The nanobody covers a surface of helices and loops on the phosphonate ABC transporter ATP-binding protein from Bacteroidota, where aromatic and aliphatic side chains lie among charged ones. Every structure and binding outcome here is predicted, and none is measured.

Target: MTKKTVIDIEKVDIFQGNSLVLKEVDYKLQTGAFNYLIGETGSGKSSFLRSLYADVPILKGKAIVTDYDLINIKDKDIPFLRRSIGIVFQDFQLLFDRNLEENLLFVMKATGWKDKYKMADKVAELLHKTGLKNKGYKMPYQLSGGEQQRLGIARALVNDPLLILADEPTGNLDP

Starting nanobody: EVQLVESGGGLVQAGGSLRLSCVASGITFGDGLMAWYRQPPGNERDWVATILGGMIDYADSVKGRFTVSRDNAKNTLYLQMNSLEPEDTATYYCWDYQANIWGQGTLVTVSS

The predicted pose of the binder on its target:
Amino acid sequence: MTKKTVIDIEKVDIFQGNSLVLKEVDYKLQTGAFNYLIGETGSGKSSFLRSLYADVPILKGKAIVTDYDLINIKDKDIPFLRRSIGIVFQDFQLLFDRNLEENLLFVMKATGWKDKYKMADKVAELLHKTGLKNKGYKMPYQLSGGEQQRLGIARALVNDPLLILADEPTGNLDP
Amino acid sequence: EVQLVESGGGLVQAGGSLRLSCVASGITFGDGLMAWYRQPPGNERDWVATILGGMIDYADSVKGRFTVSRDNAKNTLYLQMNSLEPEDTATYYCWDYQANIWGQGTLVTVSS
Repeated sequence: MTKKTVIDIEKVDIFQGNSLVLKEVDYKLQTGAFNYLIGETGSGKSSFLRSLYADVPILKGKAIVTDYDLINIKDKDIPFLRRSIGIVFQDFQLLFDRNLEENLLFVMKATGWKDKYKMADKVAELLHKTGLKNKGYKMPYQLSGGEQQRLGIARALVNDPLLILADEPTGNLDP
Repeated sequence: EVQLVESGGGLVQAGGSLRLSCVASGITFGDGLMAWYRQPPGNERDWVATILGGMIDYADSVKGRFTVSRDNAKNTLYLQMNSLEPEDTATYYCWDYQANIWGQGTLVTVSS
């Protein structure tokens, strides 16, 4: 696989509301790379991550993420950007009103999957890959903390993303 | 300290529209998991829609008629309800996963 730049940020200012939290950020990441984000302020890291999937707008500089230009991105294109990115949420944020299979189906439906057979095959694949084989019928509260984390990871992998973003995914659990 | 307050309910004719708001105090919504539910008179609370990140899923009964959005600057979750039908009559609640709290609800009545 040829290395490809998936994040290319140059002189970007990151805001939280109207407050500037990071100034003139430069950052580049290629496929297959693993990087730690370490911030001097501590408060700007989540805002930076949210900017990468267009939850916080980027208004100036250069910001290319998974081939999308975040400076010029239109609302209609944001769902496609987000399909290329998998997110592991702090505290997992599982849908406790439905079983494991339905937690994965949520992402598929929300990101435009239509083919029920392909969806079912993907669910089985993801549960197997994350050590949750044959547990699709279970509710999240029936899982251990580690199993809940793995479901969160499985959910992040649904669209075979080019980029995985994590906001403190191990803060409550052992590795 | 943490509260969710729904508003925007009221009486509307069938075919009409309403926009519900859910405003938080004591927390910031961010991109976390939130949902809308409704409780028809004399019935159990039914799921309406769920939002996580930028991903939204709707109950079949409201798809194409209801739209969820979130305005982080105003710390507000919205439910835009179009083409309302009498069976949409219910008290509507928002729910936040992180705080595990419900609002007090806002009544929507759709007359035929």

Numbering runs sequentially along each chain, without an antibody scheme. Mutations are always in the binder, and each mutant is built on and compared with the incumbent, the best design so far.

## G53P/I56L

In CDR2, G53 grazes target F89, and I56 grazes target F106 and A110. Predicted binding goes down sharply. No reliable pose emerges. Proline may distort the loop, but the two mutations cannot be judged separately.

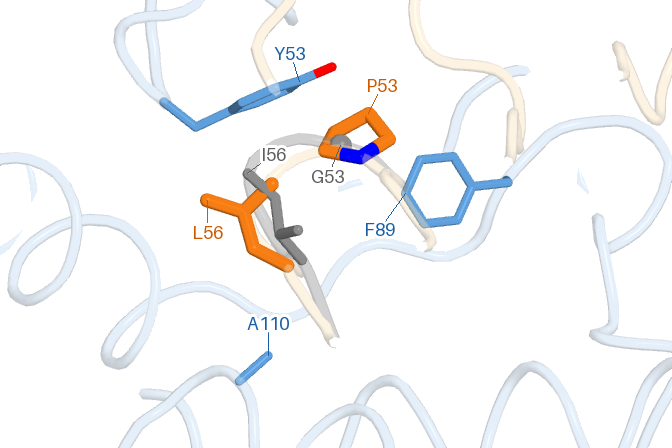
G53P/I56L near target Y53, F89 and A110, with old side chains gray, new ones orange and target residues blue. Dashes in these pictures mark polar contacts in a single prediction; some don't hold up in repeat predictions, and the text doesn't count them.

## I56T

Here I56, at the fringe of target F106 and A110, changes alone. With threonine, engagement will likely be badly impaired. The model cannot place the binder confidently, and such faint original contacts do not explain why.

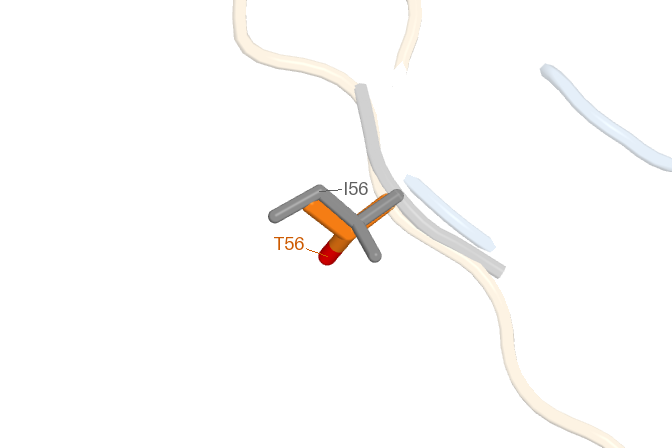
I56T, with no target residue close enough to draw.

## I56K

The same peripheral isoleucine becomes a positively charged lysine. This counts as a predicted loser, though by less than threonine. The pose is again uncertain. Isoleucine may support the binder's own loop.

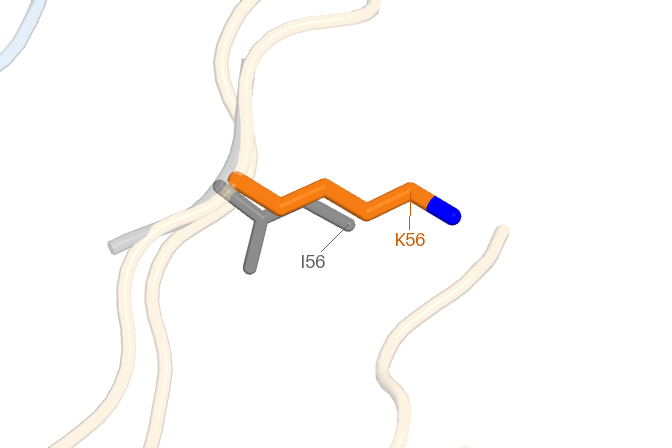
I56K, with no target residue within drawing range.

## G53N

G53, just reaching target F89, gains an amide side chain. The mutant is predicted to bind far more loosely. It has no dependable pose; asparagine may be too large or polar for this hydrophobic spot.

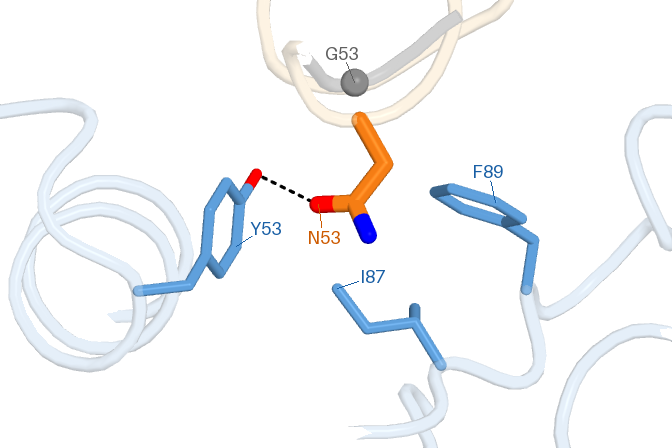
G53N beside target Y53, I87 and F89.

## Y97F

Y97 in CDR3 hydrogen-bonds to the backbone of target D91 and rests against target Q93 and F96. The binder bearing Y97F is modelled to engage much less tightly than the incumbent. Its placement is unresolved. Only the hydroxyl is removed, suggesting that its hydrogen bonding matters.

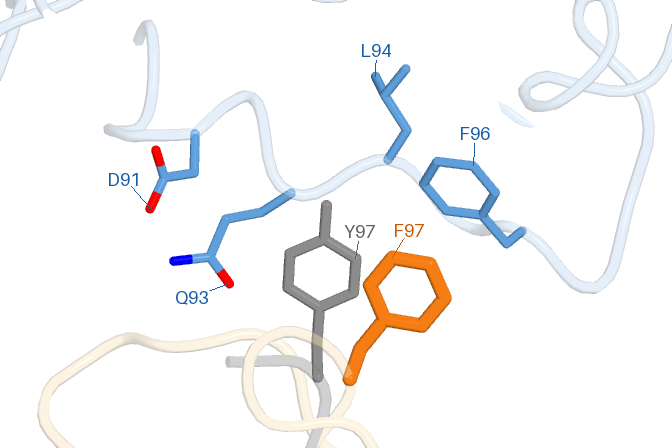
Y97F with target D91, Q93 and F96.

## L52T

L52 in CDR2 lies against target F89 and F106. With L52T, computed binding drops steeply. No convincing complex forms, perhaps because the shorter, more polar threonine fits poorly between the two rings.

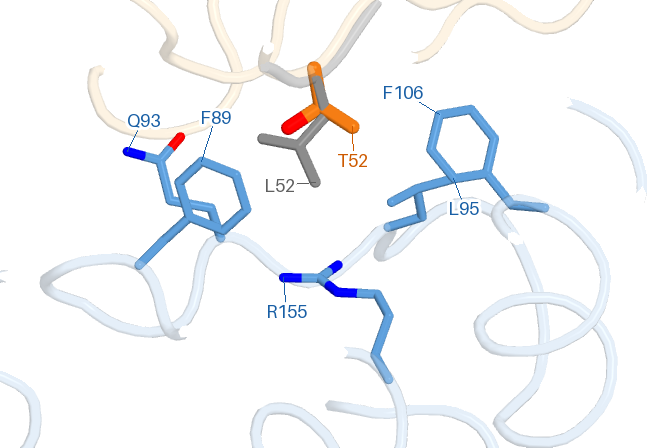
L52T among target F89, L95 and F106.

## G30L/L52G

G30 in CDR1 brushes target R50, while L52 meets target F89 and F106. If the binder takes on both mutations, engagement is expected to suffer badly. The pose is unreliable. Losing leucine's packing is a plausible cause, though G30L may contribute.

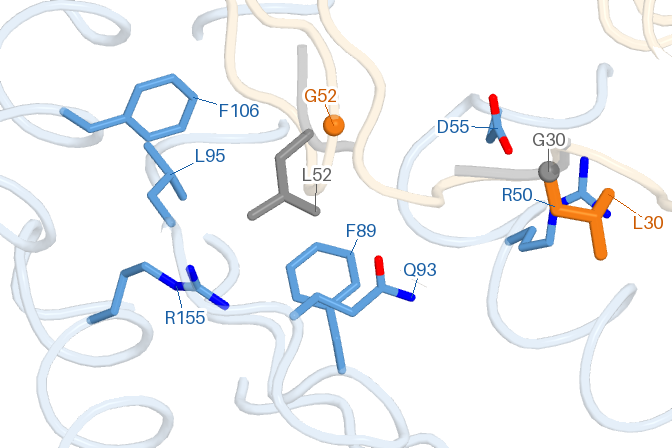
G30L/L52G with target R50, F89 and F106.

## T50F/G53W

T50 in CDR2 sits against target L95 and F106, and G53 skims target F89. The pair is a heavy loser for predicted binding. The model settles on no pose, and either new ring could crowd the interface.

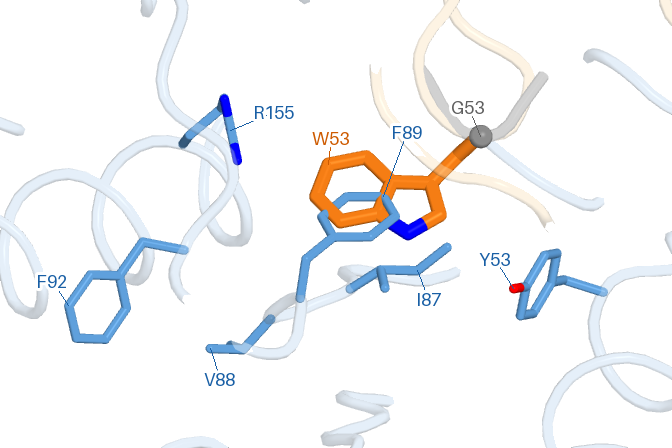
G53W near target Y53, I87, F89 and F92.

## D31N/L52Y

D31 in CDR1 hydrogen-bonds to target Y53 and lies near the like charge of target D55; L52 contacts target F89 and F106. Modelled binding is far looser. No trustworthy pose remains. Tyrosine may be too bulky, masking any benefit of removing the charge.

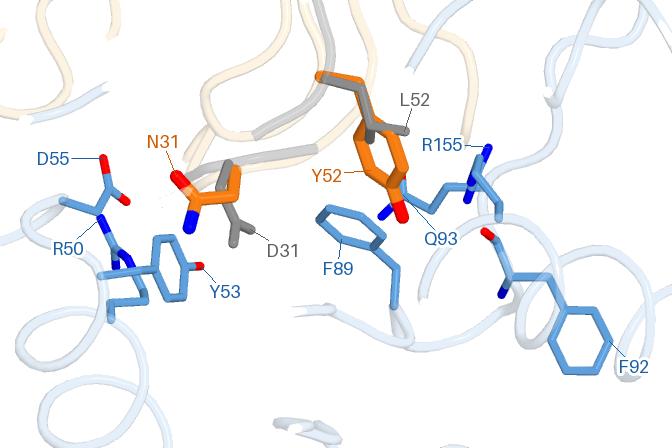
D31N/L52Y with target Y53, D55, F89 and R155.

## M55G

M55 in CDR2 lies across target F106, V107 and A110. The glycine mutant is expected to engage much less tightly than the incumbent. It docks without confidence, probably because this hydrophobic helix face loses its cover.

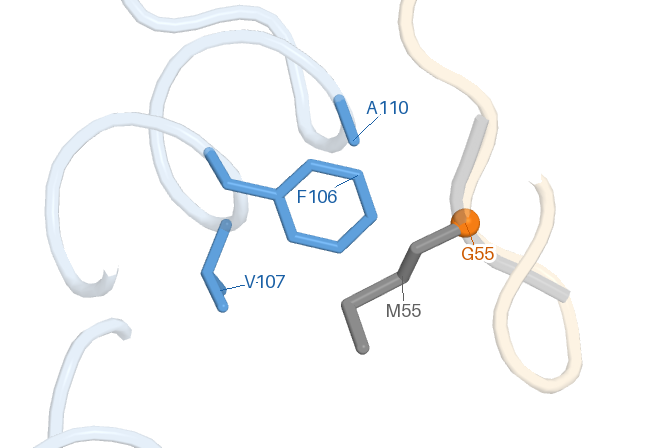
M55G opposite target F106, V107 and A110.

## D57Y

D57 in CDR2 forms a salt bridge with target R98 and touches target F106. Predicted binding falls a long way. The pose is uncertain; a bulky neutral ring may suit the nearby positive charges less well than aspartate does.

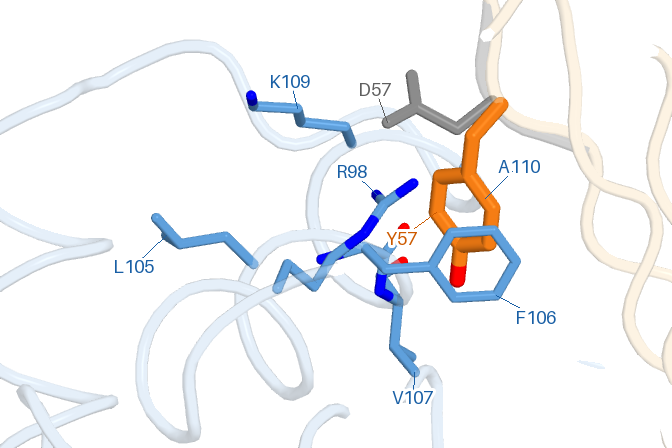
D57Y near target R98, F106 and K109.

## L52Y/G53Y

L52 leans on target F89 and F106, and its neighbor G53 lightly touches target F89. With two tyrosines, engagement will likely be severely impaired. No firm pose appears. Overcrowding is plausible, though neither mutation is tested alone.

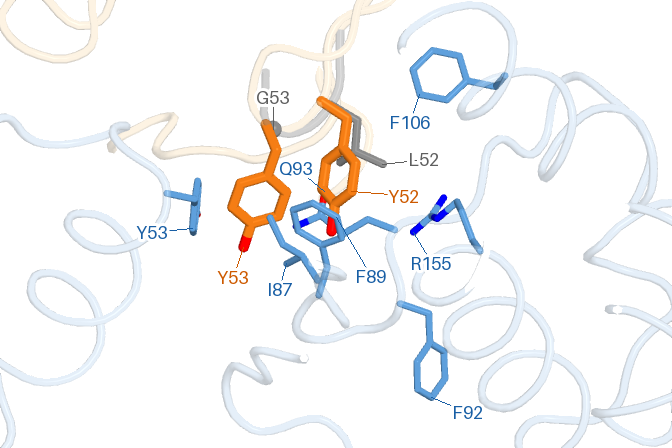
L52Y/G53Y among target Y53, F89, F92 and F106.

## L33D

L33 in CDR1 contacts target Q93 and L95, and makes a backbone hydrogen bond to that glutamine. L33D rates as a major loser for predicted binding. The binder finds no clear position, perhaps because burying a charge beside target L95 is costly.

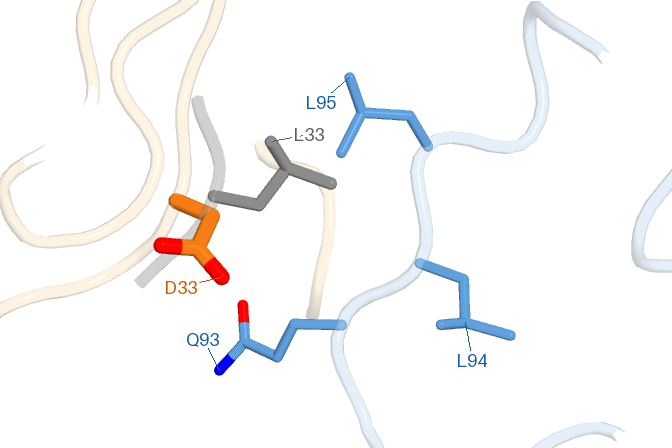
L33D beside target Q93, L94 and L95.

## D31W

D31, hydrogen-bonded to target Y53 and close to target D55, becomes tryptophan. The mutant is predicted to bind more tightly and becomes the incumbent. W31 nestles against target L49, R50, Y53, I87, F89 and D167, and hydrogen-bonds to that aspartate. The indole probably fills a largely hydrophobic pocket while removing the repulsion from target D55.

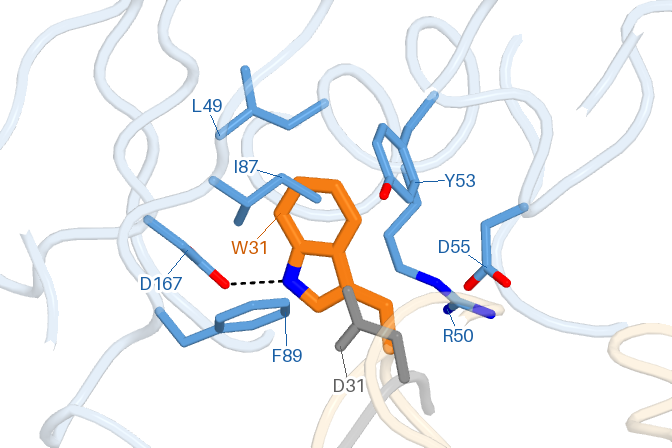
D31W among target L49, R50, Y53, I87, F89 and D167.

## G30L/L33F

G30 skims target R50 and D55, while L33 keeps its backbone bond to target Q93 and its contacts with that residue and target L95. The binder bearing both mutations is modelled to engage far less tightly than the incumbent. No credible pose results. Either larger side chain could be the obstacle.

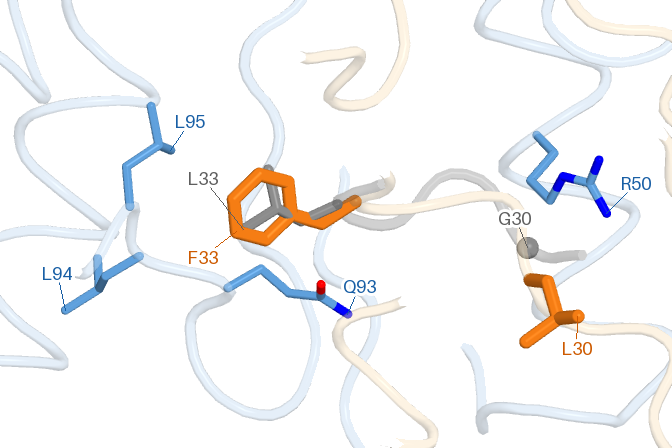
G30L/L33F with target R50, Q93 and L95.

## F29L/G53A

F29 in CDR1 makes a backbone hydrogen bond to target R50, and G53 grazes target Y53, D55 and F89. Predicted binding goes up, and both mutations carry forward. L29 only brushes target R50, while A53 settles against target Y53. A methyl group may fit where larger side chains do not, but F29L could share the credit.

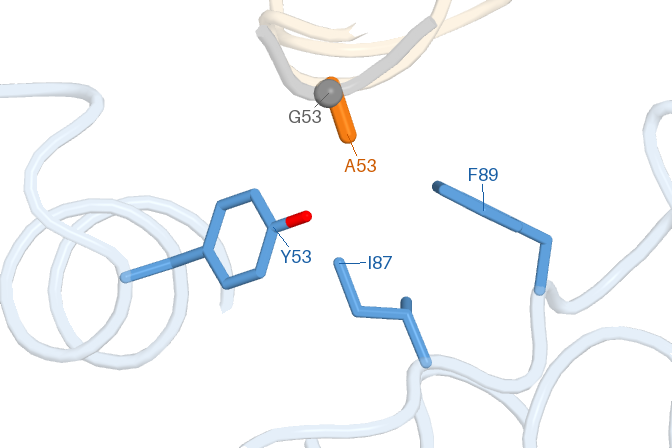
G53A beside target Y53, I87 and F89.

## L33S

L33 still touches target Q93 and L95, with its backbone bonded to the glutamine. If the binder takes on serine, engagement will likely be enhanced, so this mutant becomes the incumbent. S33 keeps the backbone bond and adds a side-chain hydrogen bond to target Q93.

Other contacts shift too. Binder T50 gains a hydrogen bond to target R98, L52 reaches target Q93, and D57 meets target K109 but loses its salt bridge. Binder T28 leaves target Q16, and Y97 releases the backbone of target D91. A small, neutral, polar residue may let the interface reseat.

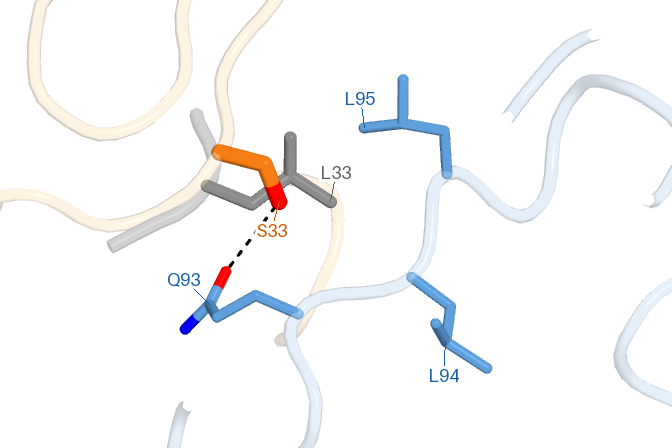
L33S next to target Q93, L94 and L95.

## Y97W

Y97 now lies against target L95 and D97 and hydrogen-bonds to target D97 and R98. Y97W is a big loser for predicted binding. W97 rests on target D91, Q93 and F96 instead, without those bonds. Binder S33 loses its side-chain bond to target Q93, Q98 leaves the same glutamine, and W95 leaves target D97. As with phenylalanine, the missing hydroxyl probably matters, and the larger ring may displace its neighbors.

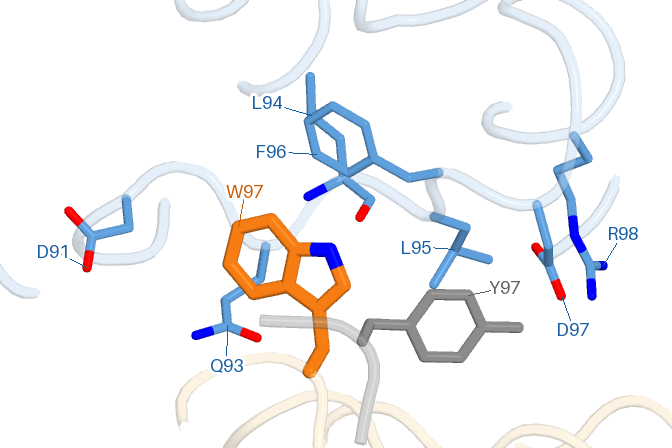
Y97W with target D91, Q93, F96, D97 and R98.

## What the target wants

The best design is F29L/D31W/L33S/G53A, with a confidently modelled interface and far better predicted binding than the start.

Final nanobody: EVQLVESGGGLVQAGGSLRLSCVASGITLGWGSMAWYRQPPGNERDWVATILAGMIDYADSVKGRFTVSRDNAKNTLYLQMNSLEPEDTATYYCWDYQANIWGQGTLVTVSS

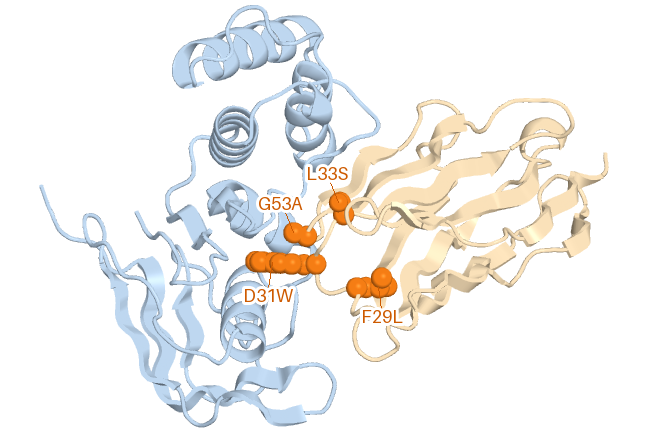
The final complex, with the target pale blue, the binder pale orange and side chains changed from the start as orange spheres.

The predictions favor hydrophobic side chains sized to each site. Binder position 31 takes tryptophan in the pocket between target Y53, I87, F89 and D167. Binder L52 spans target F89 and F106, and M55 covers the helix from target F106 to T111. Binder position 53 suits something small, with alanine kept alongside F29L.

Along the target loop from Q93 to R98, the predictions favor hydrogen-bonding groups: serine at binder 33, tyrosine at 97 and the original threonine at 50. Framework Y37 and W47, never varied, meet target D97 and R98 respectively. Binder I56 and D57 are best retained, although the former makes little contact and the latter's salt bridge proves dispensable.

The models disfavor aspartate at binder 33, shortening 52 or 55, and replacing tyrosine 97 with another ring. Asparagine at 53 also fares badly. Proline at 53, leucine at 30 and aromatic rings at 33, 50, 52 or 53 appear only in unsuccessful pairs, so the case against each is less certain.